Q: The target is ribonuclease VapC: MRADAFVDTNILLYAISTAPEEAARKQRAREILAQPDWGLSIQVLQEFYVNATRPPQPAMRHEDAEAAIRQLLLRPVADNNAALLLDALRLKARYQLSYWDAAIVAAAVQLGASVLYSEDLQDGQEIEGVTVVNPFPKA

The starting binder is this nanobody: QVQLVESGGGLVQSGDSLRLSCTASGRDFSNFAMGWYRQAPGKRRELVADIFGDGRTDYADSVKGRFTISRDNTKDTVYLQMNSLKPEDTAVYYCNAFDMRSFNDYWGKGTQVTVSS

A: All structures and binding effects here are computed predictions, which only experiments could confirm.

Q: Numbering each chain sequentially, what does D58E+F103Q do to the binder?

A: The modelled interaction gets much weaker. In the starting design, the binder's Asp58 in CDR2 forms a salt bridge with target Lys26, while Phe103 in CDR3 nestles among target Leu12, Ala15, Ile16, Leu33, Phe48 and Leu72. The variant has no reliable predicted placement. Glutamate keeps the charge, whereas glutamine brings a polar amide to a hydrophobic patch, so F103Q is the likelier cause, though the swaps are not separated. Neither is kept.

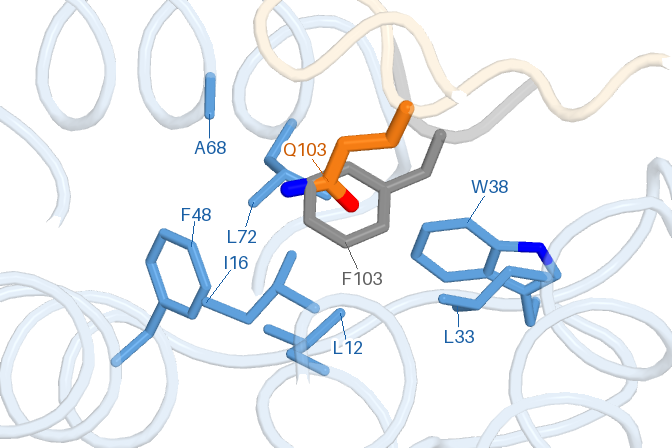
The F103Q swap, with the old side chain in gray, the new one in orange, and target residues including Leu12, Ile16, Leu33, Phe48 and Leu72 in blue. The close-ups each come from a single predicted structure, whose polar contacts are dashed; the text goes by what most predictions agree on, which may be fewer bonds.

Q: What about F52H in CDR2?

A: This also makes the modelled interaction much weaker, so the starting design stays. The binder's Phe52 rests against target Ile16 and Thr18. With histidine, the complex is too uncertain to read contacts from. In this design, a smaller, more polar ring may be unable to replace the packing that phenylalanine supplies.

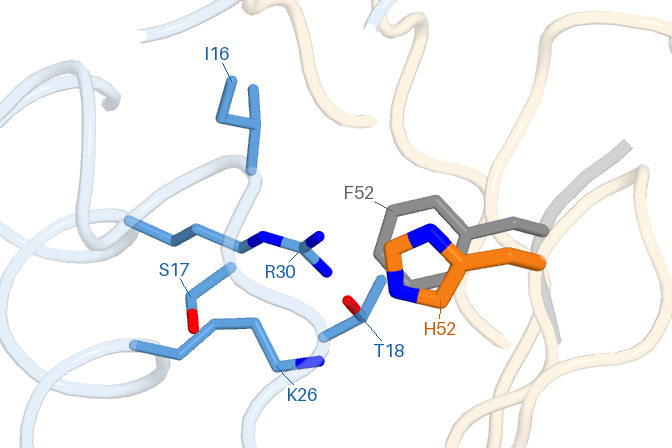
The F52H swap beside target Ile16, Ser17, Thr18, Lys26 and Arg30.

Q: And F52L, at the same position?

A: Again the modelled interaction is far weaker than at the start, and the swap is dropped. The binder's Leu52 still touches target Thr18 but no longer reaches Ile16. Hydrophobic character alone seems insufficient here, and covering the surface around target Ile16 may be what matters.

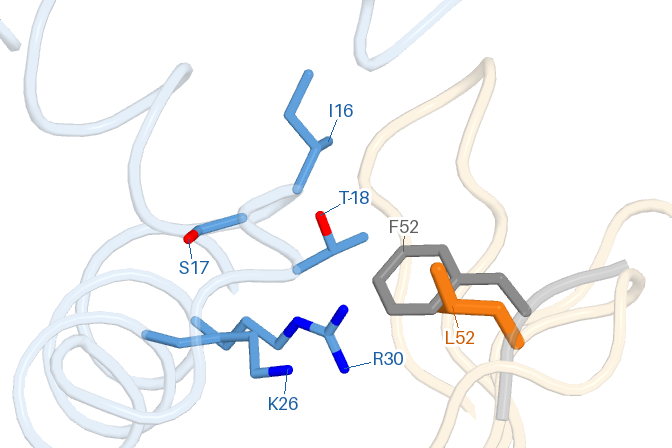
The F52L swap with target Ile16, Ser17, Thr18, Lys26 and Arg30.

Q: How does F98D+M100K in CDR3 fare?

A: It weakens the modelled interaction, leaving the starting design ahead. The binder's Phe98 lies against target Ala15 and Arg30, while Asp98 instead forms salt bridges with target Lys26 and Arg30. The binder's Met100 touches target Ile16 and Met60, but Lys100 retains only Ile16. The nanobody also shifts, and its framework residues Tyr37, Arg45 and Leu47 lose their packing or backbone hydrogen bonds with target Gln27. The new charge pairs apparently do not make up for those losses.

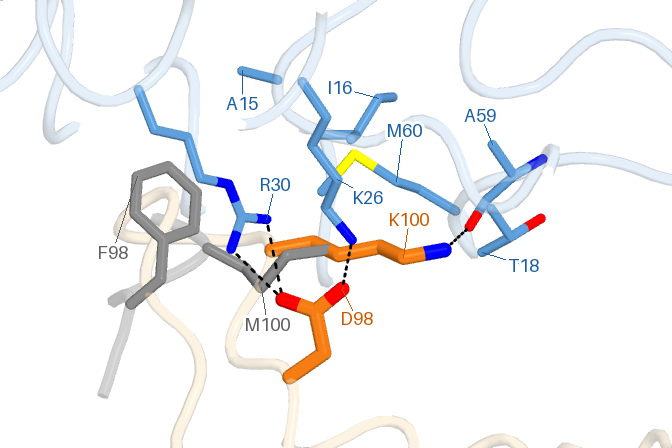
The F98D+M100K swaps among target residues including Ala15, Ile16, Lys26, Arg30 and Met60.

Q: What happens with A33F+D58I?

A: The modelled interaction gets stronger, making this the best design so far. In CDR1, the binder's Ala33 only grazes target Arg30, whereas Phe33 reaches target Ile16, Thr18 and Lys26. In CDR2, Ile58 trades the salt bridge to target Lys26 for packing against Thr18, Ala19 and Ala23, whose methyl groups suit an aliphatic side chain.

Elsewhere, the binder's Leu47 settles against target Ala23 and Gln27. There are possible costs: binder Phe52 loses its packing on target Ile16 and Thr18, binder Arg56 loses a hydrogen bond to the backbone of target Ala59, and binder Arg44 approaches the similarly charged target Arg28. The added packing probably outweighs these, and both swaps carry forward.

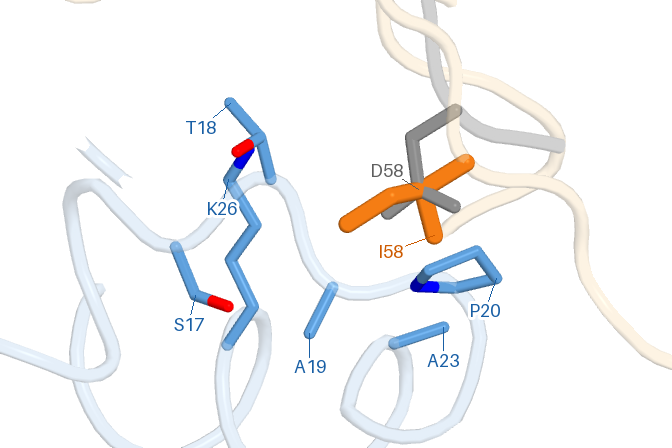
The D58I swap near target residues including Thr18, Ala19, Ala23 and Lys26.

Q: On that design, what does F33W+F103A do?

A: It leaves the modelled interaction much weaker and is discarded. No dependable arrangement emerges for the variant. Tryptophan may be too bulky for the space that binder Phe33 fills by target Ile16, Thr18 and Lys26, while alanine at binder position 103 removes the ring from the target's hydrophobic patch. Either or both could be responsible.

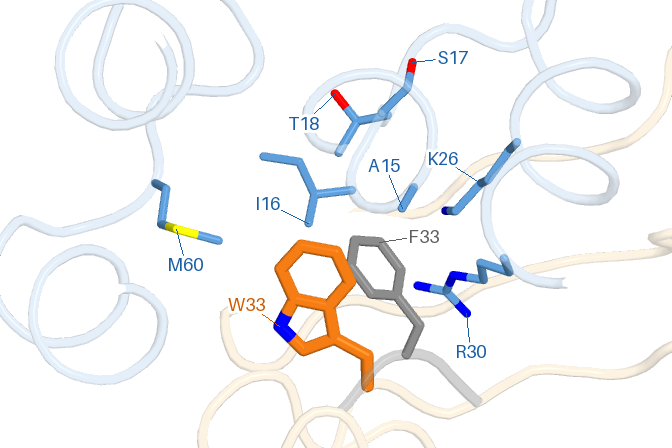
The F33W swap with target residues including Ile16, Thr18, Lys26 and Arg30.

Q: How about F33Y+Y59E?

A: The modelled interaction becomes far weaker, so neither swap stays. The binder's Tyr33 loses phenylalanine's packing against target Ile16, Thr18 and Lys26 and merely brushes Arg30. In CDR2, Tyr59 has only a glancing contact with target Ala23, and Glu59 has no consistent partner. Binder Phe52 regains target Thr18, but binder Arg45 and Leu47 lose contacts with target Gln27, and binder Asp50 loses its salt bridge to target Arg30. Tyrosine's hydroxyl may fit poorly in a snug site, although the added negative charge could also contribute.

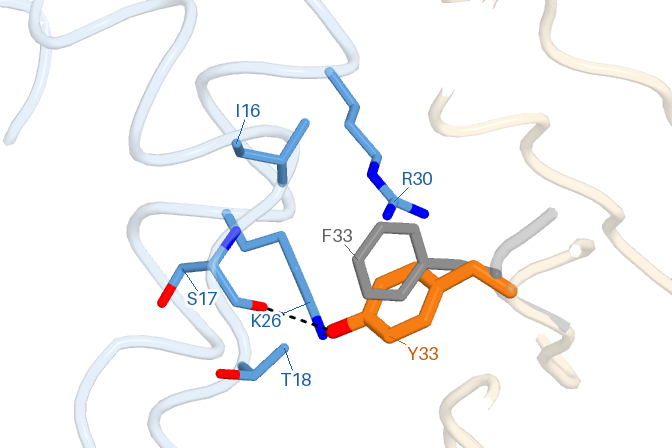
The F33Y swap beside target Ile16, Ser17, Thr18, Lys26 and Arg30.

Q: What is the effect of R56K in CDR2?

A: It strengthens the modelled interaction and joins A33F+D58I in the best design so far. The binder's Arg56 packs against target Thr18 and hydrogen-bonds to it and to the backbone of target Pro56 and Pro58. Lys56 keeps the positive charge but only the Thr18 packing, and binder Tyr37 loses its contact with target Gln27. The contacts do not explain this gain.

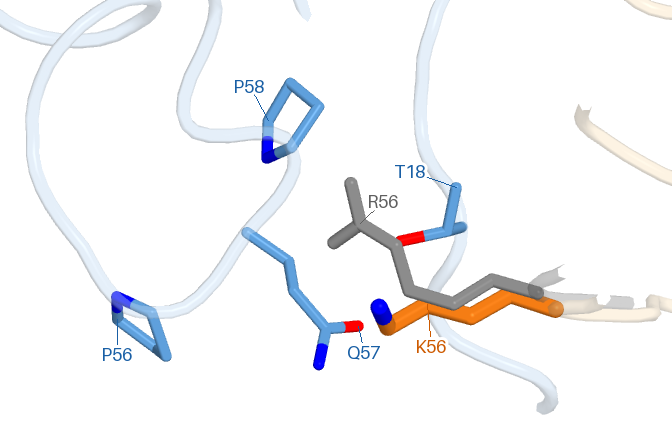
The R56K swap with target Thr18, Pro56, Gln57 and Pro58.

Q: And T57I+Y59H, in the same loop?

A: The modelled interaction is essentially unchanged, and the swaps are not adopted. The binder's Thr57 skims target Thr18 and Pro20, and Ile57 skims only Thr18. Binder His59, like the tyrosine it replaces, hardly reaches target Ala23. Both positions seem too peripheral for these swaps to matter much.

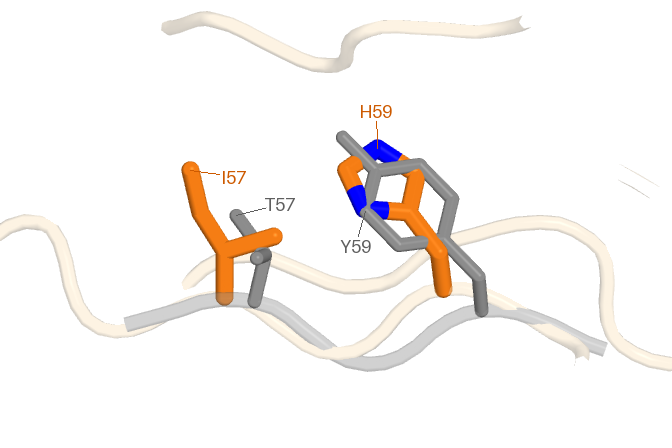
The T57I+Y59H swaps, with no target residue near enough to be drawn.

Q: What comes of D50H+S102H?

A: A much weaker modelled interaction, so the best design so far stands. The binder's Asp50 in CDR2 forms salt bridges with target Lys26 and Arg30, and Ser102 in CDR3 touches target Gln71. The variant cannot be placed with confidence. Removing a negative charge next to those basic residues is a plausible cause, but crowding from the larger His102 cannot be excluded.

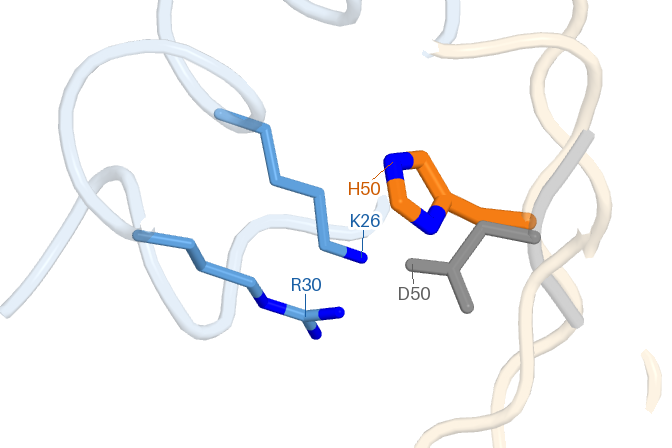
The D50H swap near target Lys26 and Arg30, with the variant laid onto the earlier design's pose.

Q: What does F33A do on its own?

A: Going back to alanine makes the modelled interaction far weaker, so Phe33 stays. The binder's ring spans target Ile16, Thr18, Lys26 and Arg30, whereas alanine scarcely meets Arg30. Binder Leu47 and Ile58 also lose their packing on target Ala23, as does Leu47 on target Gln27. Binder Tyr37 picks up target Gln27, and binder Phe52 picks up target Ser17 and Thr18, apparently without compensating. This single swap isolates the importance of Phe33 in this design, where it may also help seat the neighbouring side chains.

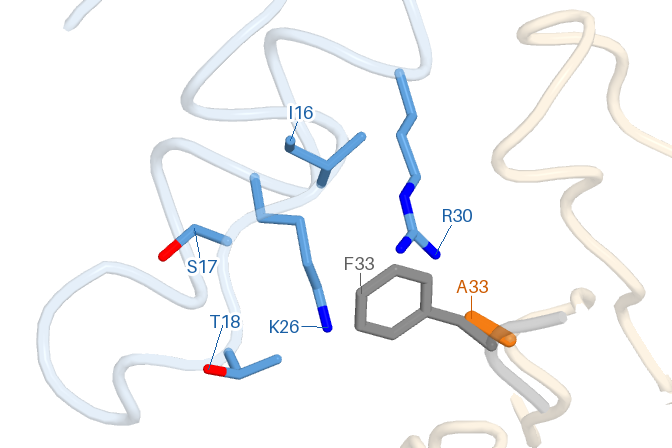
The F33A swap among target Ile16, Ser17, Thr18, Lys26 and Arg30.

Q: How does M100F+F103I in CDR3 turn out?

A: The modelled interaction weakens sharply, and the pair is set aside. The binder's Phe100 keeps methionine's contact with target Met60 and adds Asp64. However, binder Ile103 touches only target Leu33, where Phe103 also reaches Leu12, Ile16, Phe48, Ala68 and Leu72. The shorter, branched side chain probably cannot fill this patch, though the effect of Phe100 is not isolated.

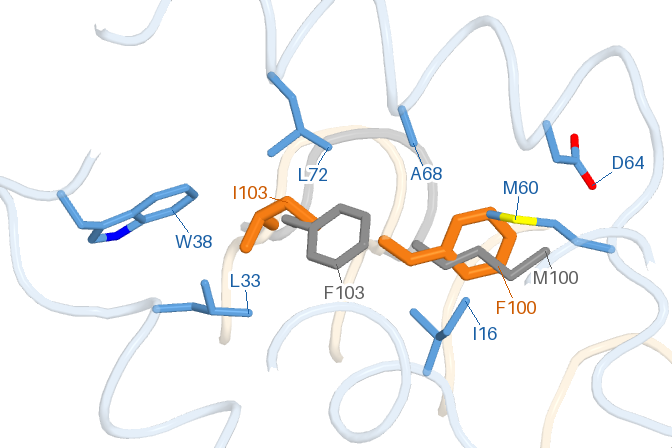
The M100F+F103I swaps with target residues including Ile16, Leu33, Met60, Asp64 and Leu72.

Q: What about K56R+F98M?

A: The modelled interaction gets weaker, so the binder keeps Lys56 and Phe98. Its Arg56 regains hydrogen bonds to target Thr18 and the backbone of target Pro58, and its Met98 leans on target Arg30 as phenylalanine does. Binder Asn96 also gains a hydrogen bond to target Arg30, and binder Met100 reaches target Ile16. These added contacts do not account for the decline. It agrees with the earlier preference for lysine over arginine, leaving the role of Met98 uncertain.

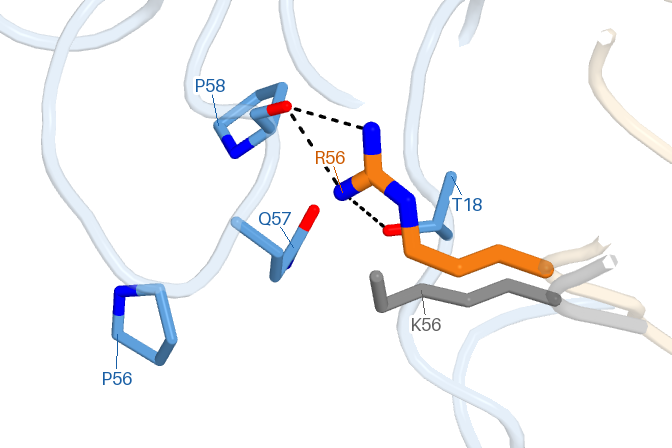
The K56R swap beside target Thr18, Pro56, Gln57 and Pro58.

Q: And F103M+D105Y, both in CDR3?

A: Here the modelled interaction is much weaker, and neither swap carries forward. The binder's Phe103 occupies the hydrophobic patch around target Leu12, Leu33 and Leu72, while its Asp105 only brushes target Arg30 and Ala34. The variant yields no trustworthy complex. Flexible methionine may be a poor substitute for a broad, rigid ring, although the bulky Tyr105 could interfere too.

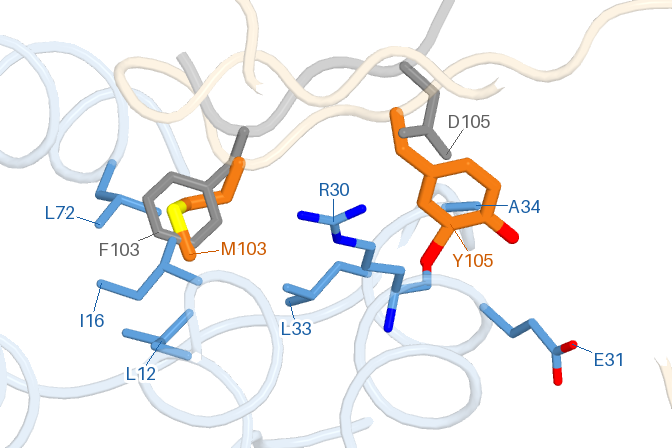
The F103M+D105Y swaps with target residues including Leu12, Ile16, Arg30, Leu33, Ala34 and Leu72.

Q: What happens with F52H+R101Y?

A: The modelled interaction grows stronger, and both swaps are kept. In CDR3, the binder's Arg101 lies against target Asp64 and Ala67. Tyr101 retains those contacts, extends to Ala68 and hydrogen-bonds to Asp64, suiting a helix face that offers small nonpolar side chains beside an acid. Binder His52 packs against target Thr18, which Phe52 hardly touches in this background, and binder Tyr37 regains target Gln27.

F52H alone is strongly unfavorable in the starting design. It may be acceptable now because binder Phe33 has taken over the packing on target Ile16, or Tyr101 may offset its cost. Neither swap can be credited separately.

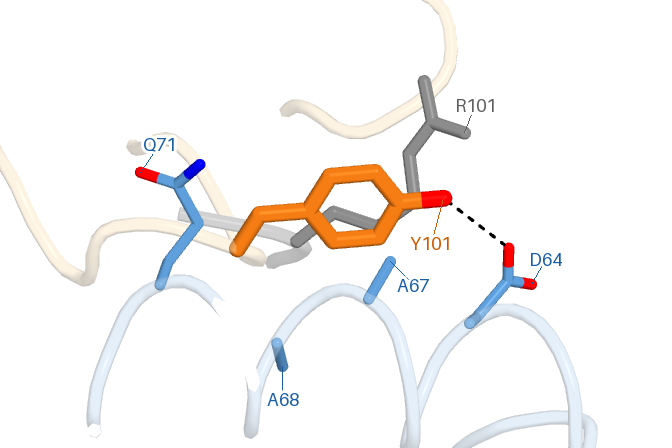
The R101Y swap with target Asp64, Ala67, Ala68 and Gln71.

Q: Which design comes out best overall?

A: The one carrying A33F+F52H+R56K+D58I+R101Y. Its modelled interaction is much stronger than the starting design's, and its interface is predicted with confidence.

Its sequence is: QVQLVESGGGLVQSGDSLRLSCTASGRDFSNFFMGWYRQAPGKRRELVADIHGDGKTIYADSVKGRFTISRDNTKDTVYLQMNSLKPEDTAVYYCNAFDMYSFNDYWGKGTQVTVSS

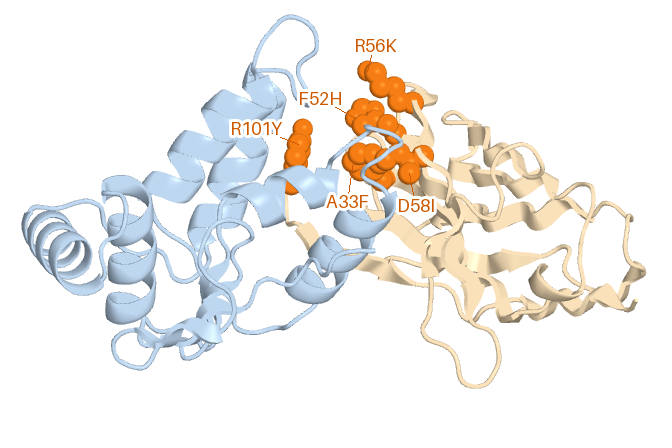
The whole final complex, with the target in pale blue, the binder in pale orange and the side chains that differ from the start as orange spheres.

Q: What does this target want from a binder?

A: The predictions favor phenylalanine at binder position 33, against target Ile16, Thr18, Lys26 and Arg30, and at position 103, in the hydrophobic patch around target Leu12, Leu33, Phe48 and Leu72. They also favor an acidic binder Asp50 facing target Lys26 and Arg30. The evidence is most direct for Phe33, since the other two positions change only in paired swaps.

Around that core, the favored binder has aliphatic Ile58 against target Thr18, Ala19 and Ala23, His52 and Lys56 beside target Thr18, and Tyr101 along target Asp64, Ala67 and Ala68. Its Phe98 and Met100 add nonpolar packing, while its framework holds target Gln27 and pairs Arg44 with target Glu31.

The predictions argue against shrinking binder Phe33 and, less directly, against enlarging it, replacing Phe103, neutralizing Asp50 or putting charges at positions 98 and 100. They also favor keeping binder Phe52 while it supplies the packing on target Ile16, and they give no support for trading well-fitted nonpolar contacts for extra salt bridges.